Nanobody substitutions against a Caulobacteraceae KTSC domain-containing protein

Target, a KTSC domain-containing protein from a Caulobacteraceae bacterium: MTDPKRVLENRASSSYIAEYSAPKIELADLDKLQQLRHLNLNKKIETKLQEIKKEYDELVELNDWNNFVDTFECRVECEVGQTYYLYEDISEDVRQFYPNGRKFLSIVHPDEFRIKYKYHGASKINSFGFFEKYN

Starting nanobody (VHH): QVQLQESGGGLVQAGGSLRLSCAASGTTFRLNYWGWYRQAPGKQREWVAGISRLGRTEYADFVKGRFTISRDNAKNTVFLQMNSLKPEDTAVYYCNRGGFRPGEALGPWGKGTQVTVSS

A model of the two together, with the target as the first chain:
Amino acid sequence: MTDPKRVLENRASSSYIAEYSAPKIELADLDKLQQLRHLNLNKKIETKLQEIKKEYDELVELNDWNNFVDTFECRVECEVGQTYYLYEDISEDVRQFYPNGRKFLSIVHPDEFRIKYKYHGASKINSFGFFEKYN
Amino acid sequence: QVQLQESGGGLVQAGGSLRLSCAASGTTFRLNYWGWYRQAPGKQREWVAGISRLGRTEYADFVKGRFTISRDNAKNTVFLQMNSLKPEDTAVYYCNRGGFRPGEALGPWGKGTQVTVSS
Repeated sequence: MTDPKRVLENRASSSYIAEYSAPKIELADLDKLQQLRHLNLNKKIETKLQEIKKEYDELVELNDWNNFVDTFECRVECEVGQTYYLYEDISEDVRQFYPNGRKFLSIVHPDEFRIKYKYHGASKINSFGFFEKYN
Repeated sequence: QVQLQESGGGLVQAGGSLRLSCAASGTTFRLNYWGWYRQAPGKQREWVAGISRLGRTEYADFVKGRFTISRDNAKNTVFLQMNSLKPEDTAVYYCNRGGFRPGEALGPWGKGTQVTVSS
């Protein structure tokens, strides 16, 4: 009775793998095998936790960016897929009425402005309606 | 094309309350900032309140503490709850997009809704 190679071809009896004269496993060997499995599971768990933390940090950054962009007035229609450039006008004339300056979104690239506004970067609205940093 | 329908105005005694509504179509409501404005006879239209995409609010000094702006993105509607109304609040009230702060409304304008506060 030396047909252990059936173990994978017949579902019902394929759980036993091996010939029936398998070597004895020492008790210490069983403990070591279980410790190795435990360590591998812990590494898998740690990897998953690192992935979750990375995703969490990305969502926090997205949320912080959207809160920041939300302080900027849309002077044009806000549309999905459009790139907007973030400006702040801190000129003396503006600060008479807006003590902290005036922040606005524009479709005009910083190189095209004649007036030098404080530039805060670019953002693009994704298909879910969130502003993403854009380069 | 943007269409704005203001409603909820009427005649009210001083100290009373009204809730204005503005239904918007022809624009992506949830991506825009919204504001309320008012115009009394013989005066320039003036900014009253604004609300950002994420719900941050700003108010003109003359209404702070008495008015509350809000939005419902599912209904494409911006609201103005007006409490402790004064005769000075009598005006036609308008909504518009881009009006988080004064001077930034992105016309065109709706017909507005008349608010009349009697003493």

The site runs from a target helix bearing Asn66 and Asp70 into the loop from Phe72 to Val80, with Tyr98, Arg102 and the stretch from Ile125 to Phe131 alongside. It mixes acidic side chains, exposed backbone and nonpolar patches. Numbering is sequential along each chain and follows no antibody scheme.

All structures and outcomes here are computed predictions, untested by experiment. Each step makes substitutions in the parent sequence, meaning the best binder so far.

Once Tyr33→Trp is made in CDR1, the predicted interaction with the target is strengthened. Tyrosine hydrogen-bonds to the backbone of target Val69, Asp70 and Phe72 and rests against Phe72, Glu73 and Cys74. Tryptophan keeps the packing without those bonds, suggesting that its broader ring covers this surface well enough to outweigh their loss. Trp33 is carried forward.

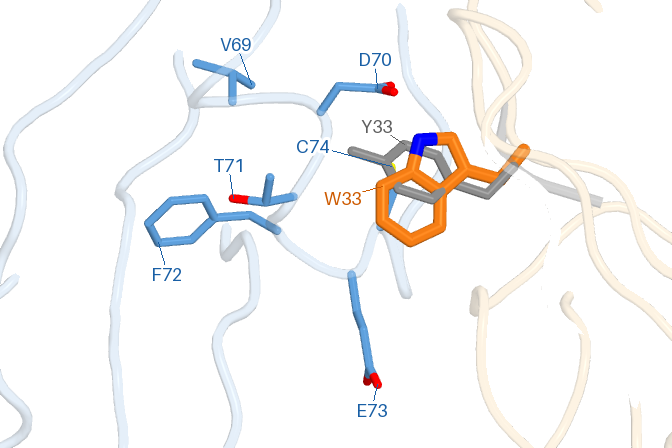
Tyr33→Trp beside target Val69 through Cys74, with the old side chain gray, the new one orange and target residues blue. These views use one predicted model apiece and draw its polar contacts as dashes; the text counts only contacts that most of the models share.

Bearing the Trp33→Lys substitution, the binder is expected to bind less strongly. Lysine bonds to the backbone of target Asp70 and Phe72 but gives up the ring's packing, and binder Arg30, Asn32 and Leu54 each lose a hydrogen bond. Aromatic surface seems to matter more here than polar contacts, and Trp33 stays.

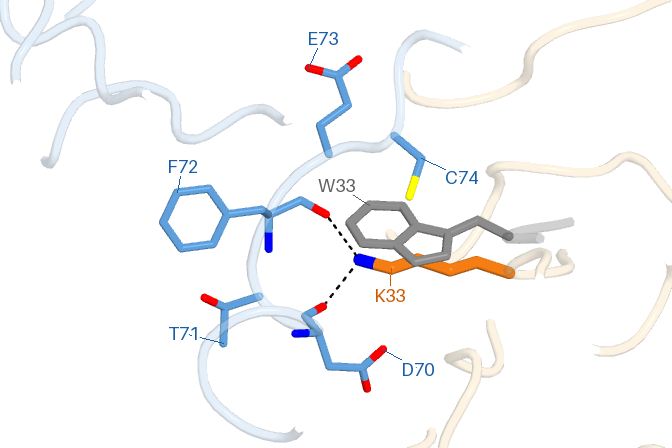
Trp33→Lys with target Asp70 through Cys74.

Applied to the parent sequence, Leu54→Tyr with Arg56→His in CDR2 strongly disfavors modelled binding. Leucine lies against target Asn66, Asn67 and Asp70, while arginine forms a salt bridge with Asp70 and touches Thr71. The variant cannot be placed reliably, so its contacts are unknown. A bulky ring by the helix or the lost positive charge could be responsible, and neither substitution is kept.

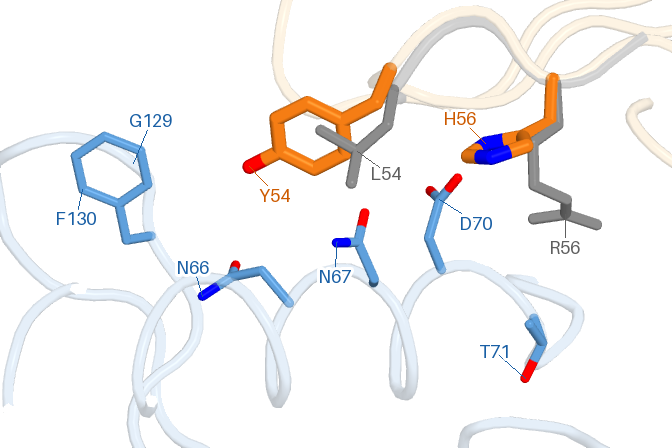
Leu54→Tyr and Arg56→His laid onto the earlier design's pose, near target Asn66, Asn67, Asp70 and Thr71.

If Thr28→Asn and Asn32→His are tested together in CDR1, they should come out ahead of the parent sequence. Thr28 only grazes target Glu77, whereas Asn28 hydrogen-bonds to the backbone of target Cys78. His32 keeps its predecessor's bond to that backbone and trades a bond to Glu77 for packing against both residues. Binder Trp33 and Arg53 also gain bonds to the target backbone. Both substitutions are adopted, though their separate contributions are unknown.

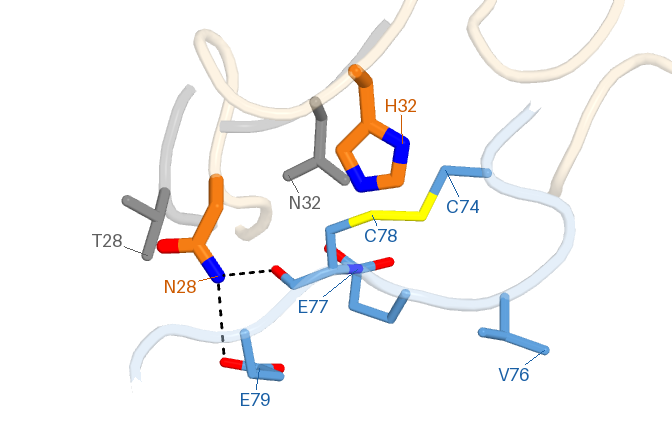
Thr28→Asn and Asn32→His near target Val76, Glu77, Cys78 and Glu79.

Binding computed for Leu54→His is much weaker. Leucine sits against target Asn67 and Asp70, with its backbone bonded to Asp70. Histidine instead meets target Asn66 and Phe130, and binder Leu31 loses touch with target Ile125 and Gly129. The polar ring appears to fit the helix poorly, with effects that reach CDR1. Leu54 remains.

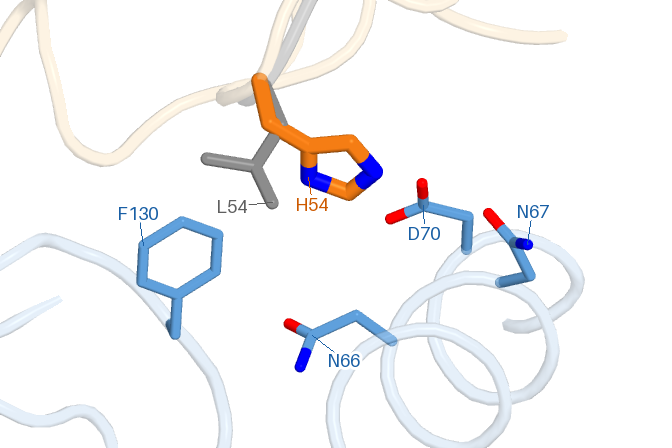
Leu54→His with the old binder laid onto the new pose, showing target Asn66, Asn67, Asp70 and Phe130.

Under Arg30→His in CDR1, the predicted affinity hardly moves. Arginine's hydrogen bond to the backbone of target Phe128 gives way to a glancing contact with target Gly129. That bond probably contributes little, and the parent sequence keeps Arg30.

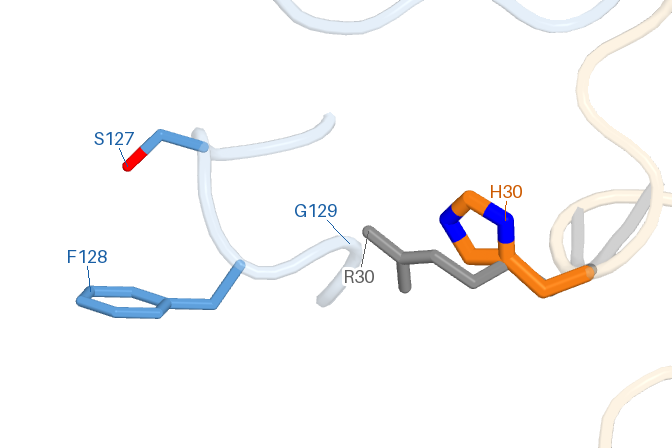
Arg30→His beside target Ser127, Phe128 and Gly129.

Once Leu54→Gly and Leu106→Gly are made, the modelled interaction is undermined. Gly54 preserves the backbone bond to target Asp70 but has no side chain to lay against the helix. In CDR3, Gly106 gives up leucine's contacts with target Arg75 and Val76. Lost packing and added flexibility are plausible costs at either position, and both leucines are retained.

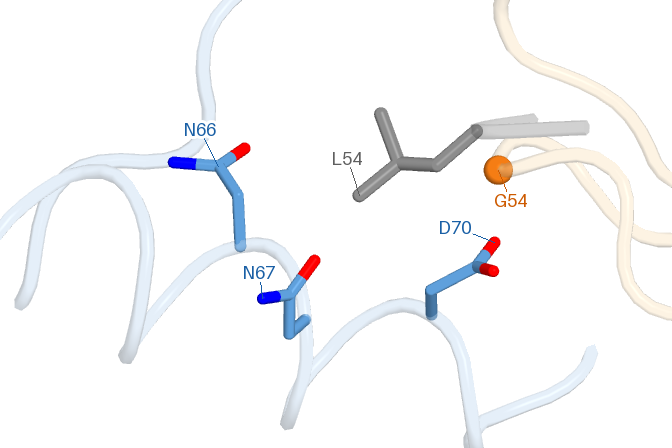
Leu54→Gly with target Asn66, Asn67 and Asp70.

Bearing Arg53→Met and Leu106→Trp, the binder is predicted to bind far less strongly. Arg53, in CDR2, forms a salt bridge with target Asp70, bonds to the backbone of Val69 and Phe72, and leans on Phe131. Binder Leu106 covers target Arg75 and Val76. No dependable arrangement emerges for the variant. Methionine cannot supply arginine's charge or hydrogen-bond donors, but the tryptophan may also do harm. The pair is dropped.

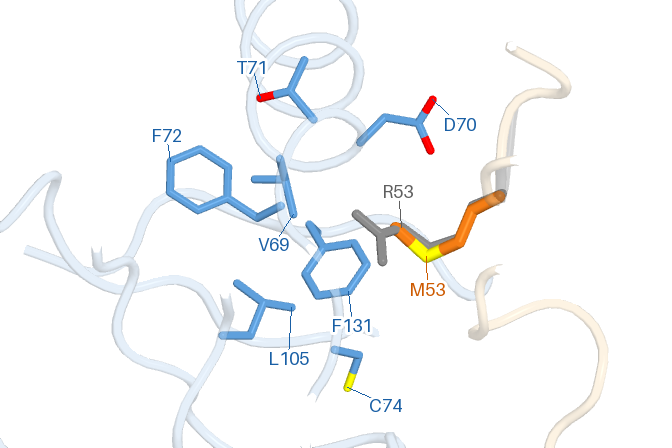
Arg53→Met among target Val69, Asp70, Phe72 and Phe131.

Applied to the parent sequence, Gly98→Asn with Arg101→Pro in CDR3 favors predicted binding. Glycine scarcely reaches target Cys74, while asparagine hydrogen-bonds to target Glu73. Proline gives up arginine's packing against target Tyr98 and makes no lasting contact, although it may stiffen the loop. Binder Glu104 loses a salt bridge to target Arg102 but also escapes the like charge of Glu73, and binder Asn28 and His32 gain bonds to target Glu77. Both substitutions enter the parent sequence.

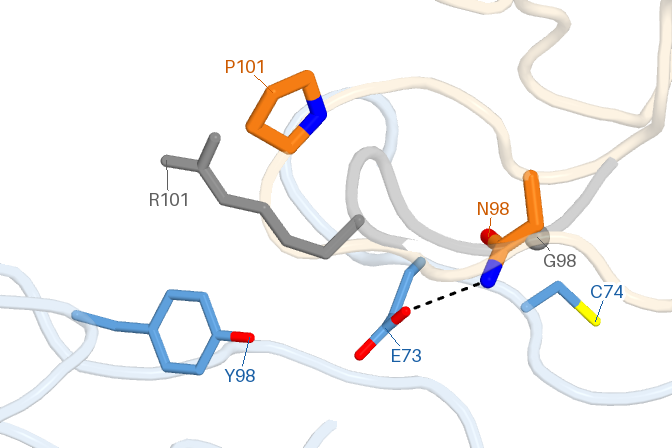
Gly98→Asn and Arg101→Pro with target Glu73, Cys74 and Tyr98.

If Arg53→Trp and Pro102→Lys are tested, they should fall far behind the parent sequence. They remove the arginine's salt bridge to target Asp70 and a CDR3 proline that nestles against target Tyr98 and Arg102. Where the variant sits is uncertain. Tryptophan may be unable to replace the arginine's polar network, and lysine could be repelled by target Arg102. Neither is carried forward.

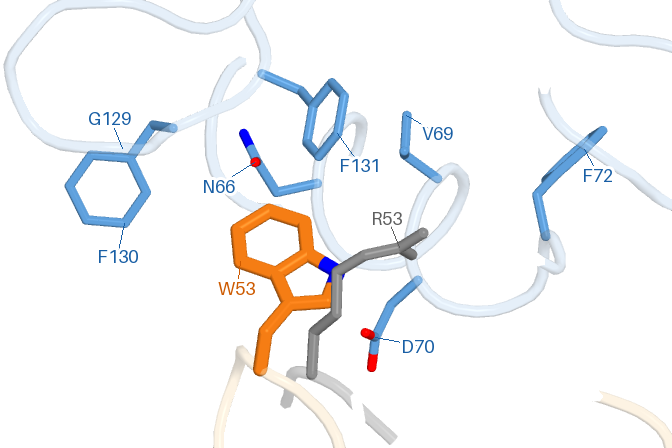
Arg53→Trp near target Val69, Asp70, Phe72 and Phe131.

For Asn98→Val, the computed result is much weaker binding. Valine cannot make the side-chain bond to target Glu73 and finds no stable partner. Binder Pro102 also loses its hold on target Arg102, and binder Asn28 its bond to target Glu77. This step isolates Asn98, which stays, and suggests that its small polar side chain helps seat CDR3.

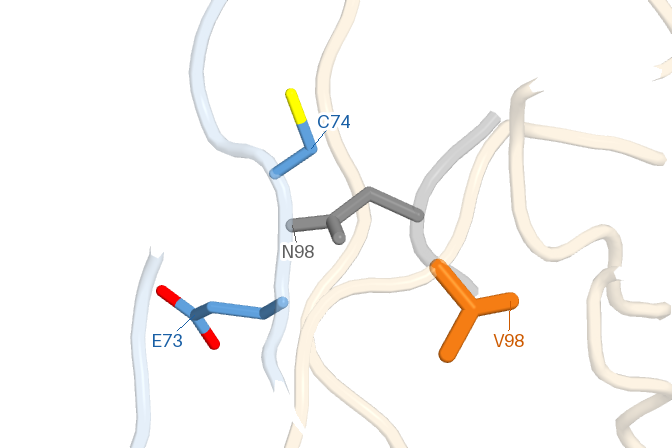
Asn98→Val beside target Glu73 and Cys74.

Under Trp33→Met and Asn98→Phe, the expected affinity moves sharply downward. In the parent sequence, Trp33 spans target Thr71, Phe72 and Glu73 and bonds to the Asp70 backbone, while binder Asn98 bonds to target Glu73. The variant yields no trustworthy contacts to compare. The outcome agrees with the single substitutions at both positions, and the pair is discarded.

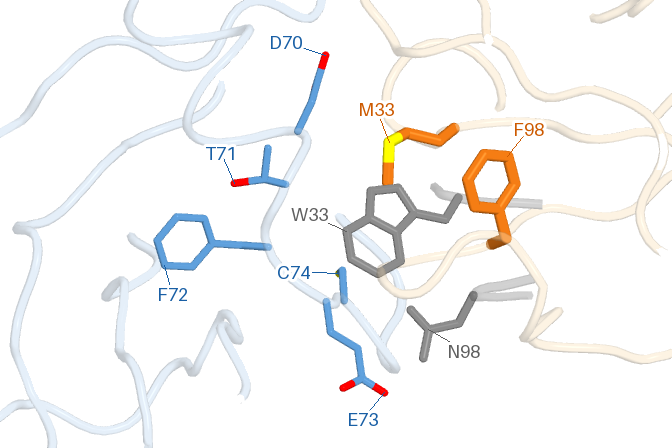
Trp33→Met and Asn98→Phe with target Asp70 through Cys74.

Once Leu31→Asn and Leu106→Pro are made, the predicted interaction is severely undermined. Leu31, in CDR1, touches target Cys78, Glu79, Ile125 and Gly129, of which asparagine keeps only Cys78. Proline loses leucine's contact with target Arg75. The binder shifts, and its Asn28 and His32 lose their bonds to the target Cys78 backbone. A polar amide probably suits this largely nonpolar patch poorly, though proline may also distort CDR3. The parent sequence is unchanged.

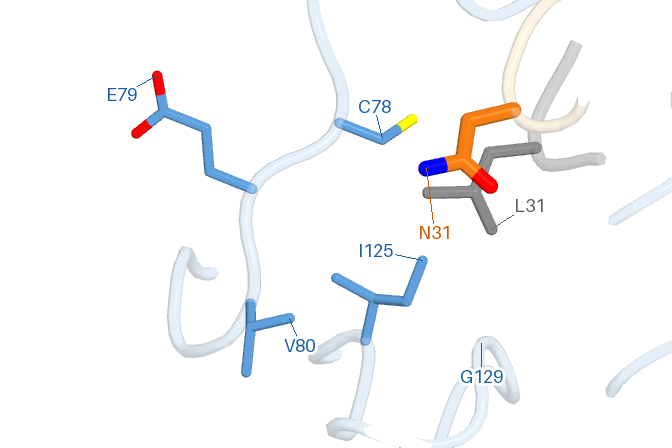
Leu31→Asn among target Cys78, Glu79, Val80, Ile125 and Gly129.

Bearing Leu31→Phe and Ser52→Val, the binder is modelled as binding more strongly. Phenylalanine keeps target Cys78, Ile125 and Gly129 and exchanges Glu79 for the nonpolar Val80. In CDR2, valine presses against target Asp70 where serine made a hydrogen bond, and binder Trp33 gains a bond to that aspartate. Better nonpolar packing may outweigh the hydrogen bonds lost by binder Asn28 and Arg30. Both substitutions are kept, and neither can be credited alone.

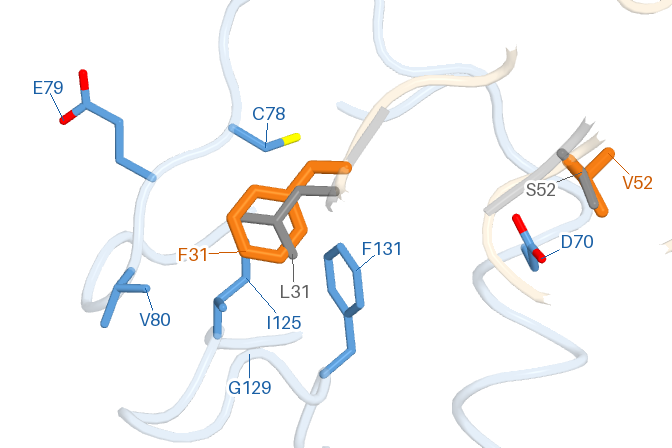
Leu31→Phe and Ser52→Val with target Asp70, Cys78, Val80, Ile125 and Gly129.

Applied to the parent sequence, Arg53→Ser heavily disfavors computed binding. Arginine pairs with target Asp70 and bonds to the backbone of Val69 and Phe72, whereas the serine variant has no convincing placement. With nothing else changed, this step points to a need for arginine's reach and charge, consistent with the paired methionine and tryptophan variants. Arg53 is retained.

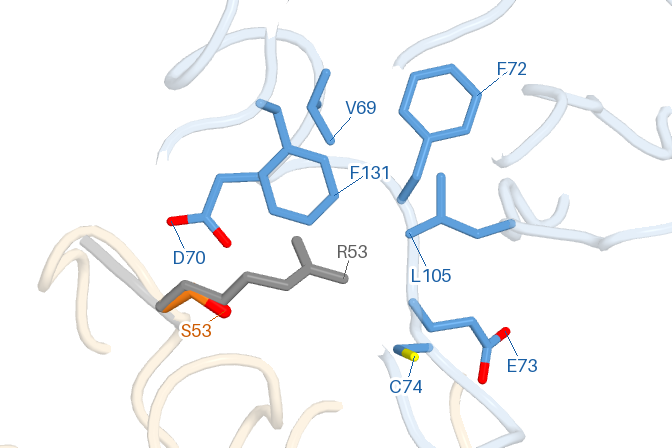
Arg53→Ser laid onto the earlier design's pose, near target Val69, Asp70, Phe72 and Phe131.

The best design carries Thr28→Asn, Leu31→Phe, Asn32→His, Tyr33→Trp, Ser52→Val, Gly98→Asn and Arg101→Pro. It is predicted to bind far better than the starting nanobody, and its interface is modelled with confidence.

Final sequence: QVQLQESGGGLVQAGGSLRLSCAASGTNFRFHWWGWYRQAPGKQREWVAGIVRLGRTEYADFVKGRFTISRDNAKNTVFLQMNSLKPEDTAVYYCNRNGFPPGEALGPWGKGTQVTVSS

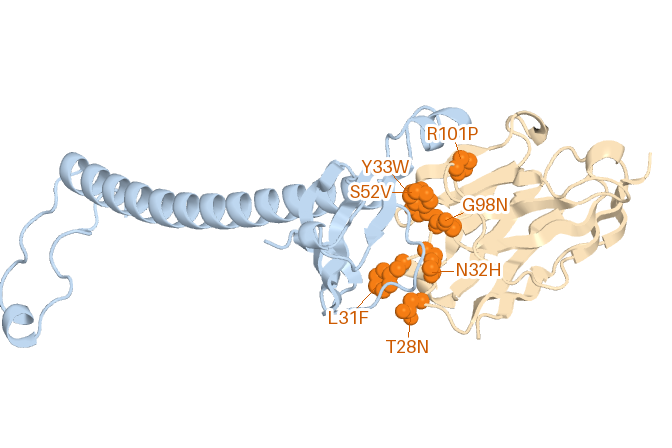
The whole final complex, with the target pale blue, the binder pale orange and side chains that differ from the start as orange spheres.

The predictions favor a binder that surrounds target Asp70, with arginine at position 53 for charge and hydrogen bonds, leucine at 54 against the helix, and tryptophan at 33 over the start of the loop. Along that loop they favor neutral hydrogen-bonding side chains: asparagine at 98 for target Glu73, and asparagine at 28 with histidine at 32 for target Glu77 and the Cys78 backbone. Position 31 appears to suit a large nonpolar side chain facing target Val80 and Ile125. Support for binder Phe31, Val52, Asn28, His32 and Pro101 comes only from paired substitutions, while position 30 tolerates histidine.

The clearest things to avoid, on these predictions, are serine at 53, histidine at 54, valine at 98 and lysine at 33. Replacing binder Arg56, Pro102 or Leu106 also fares poorly, but always alongside another substitution, so keeping them is a precaution.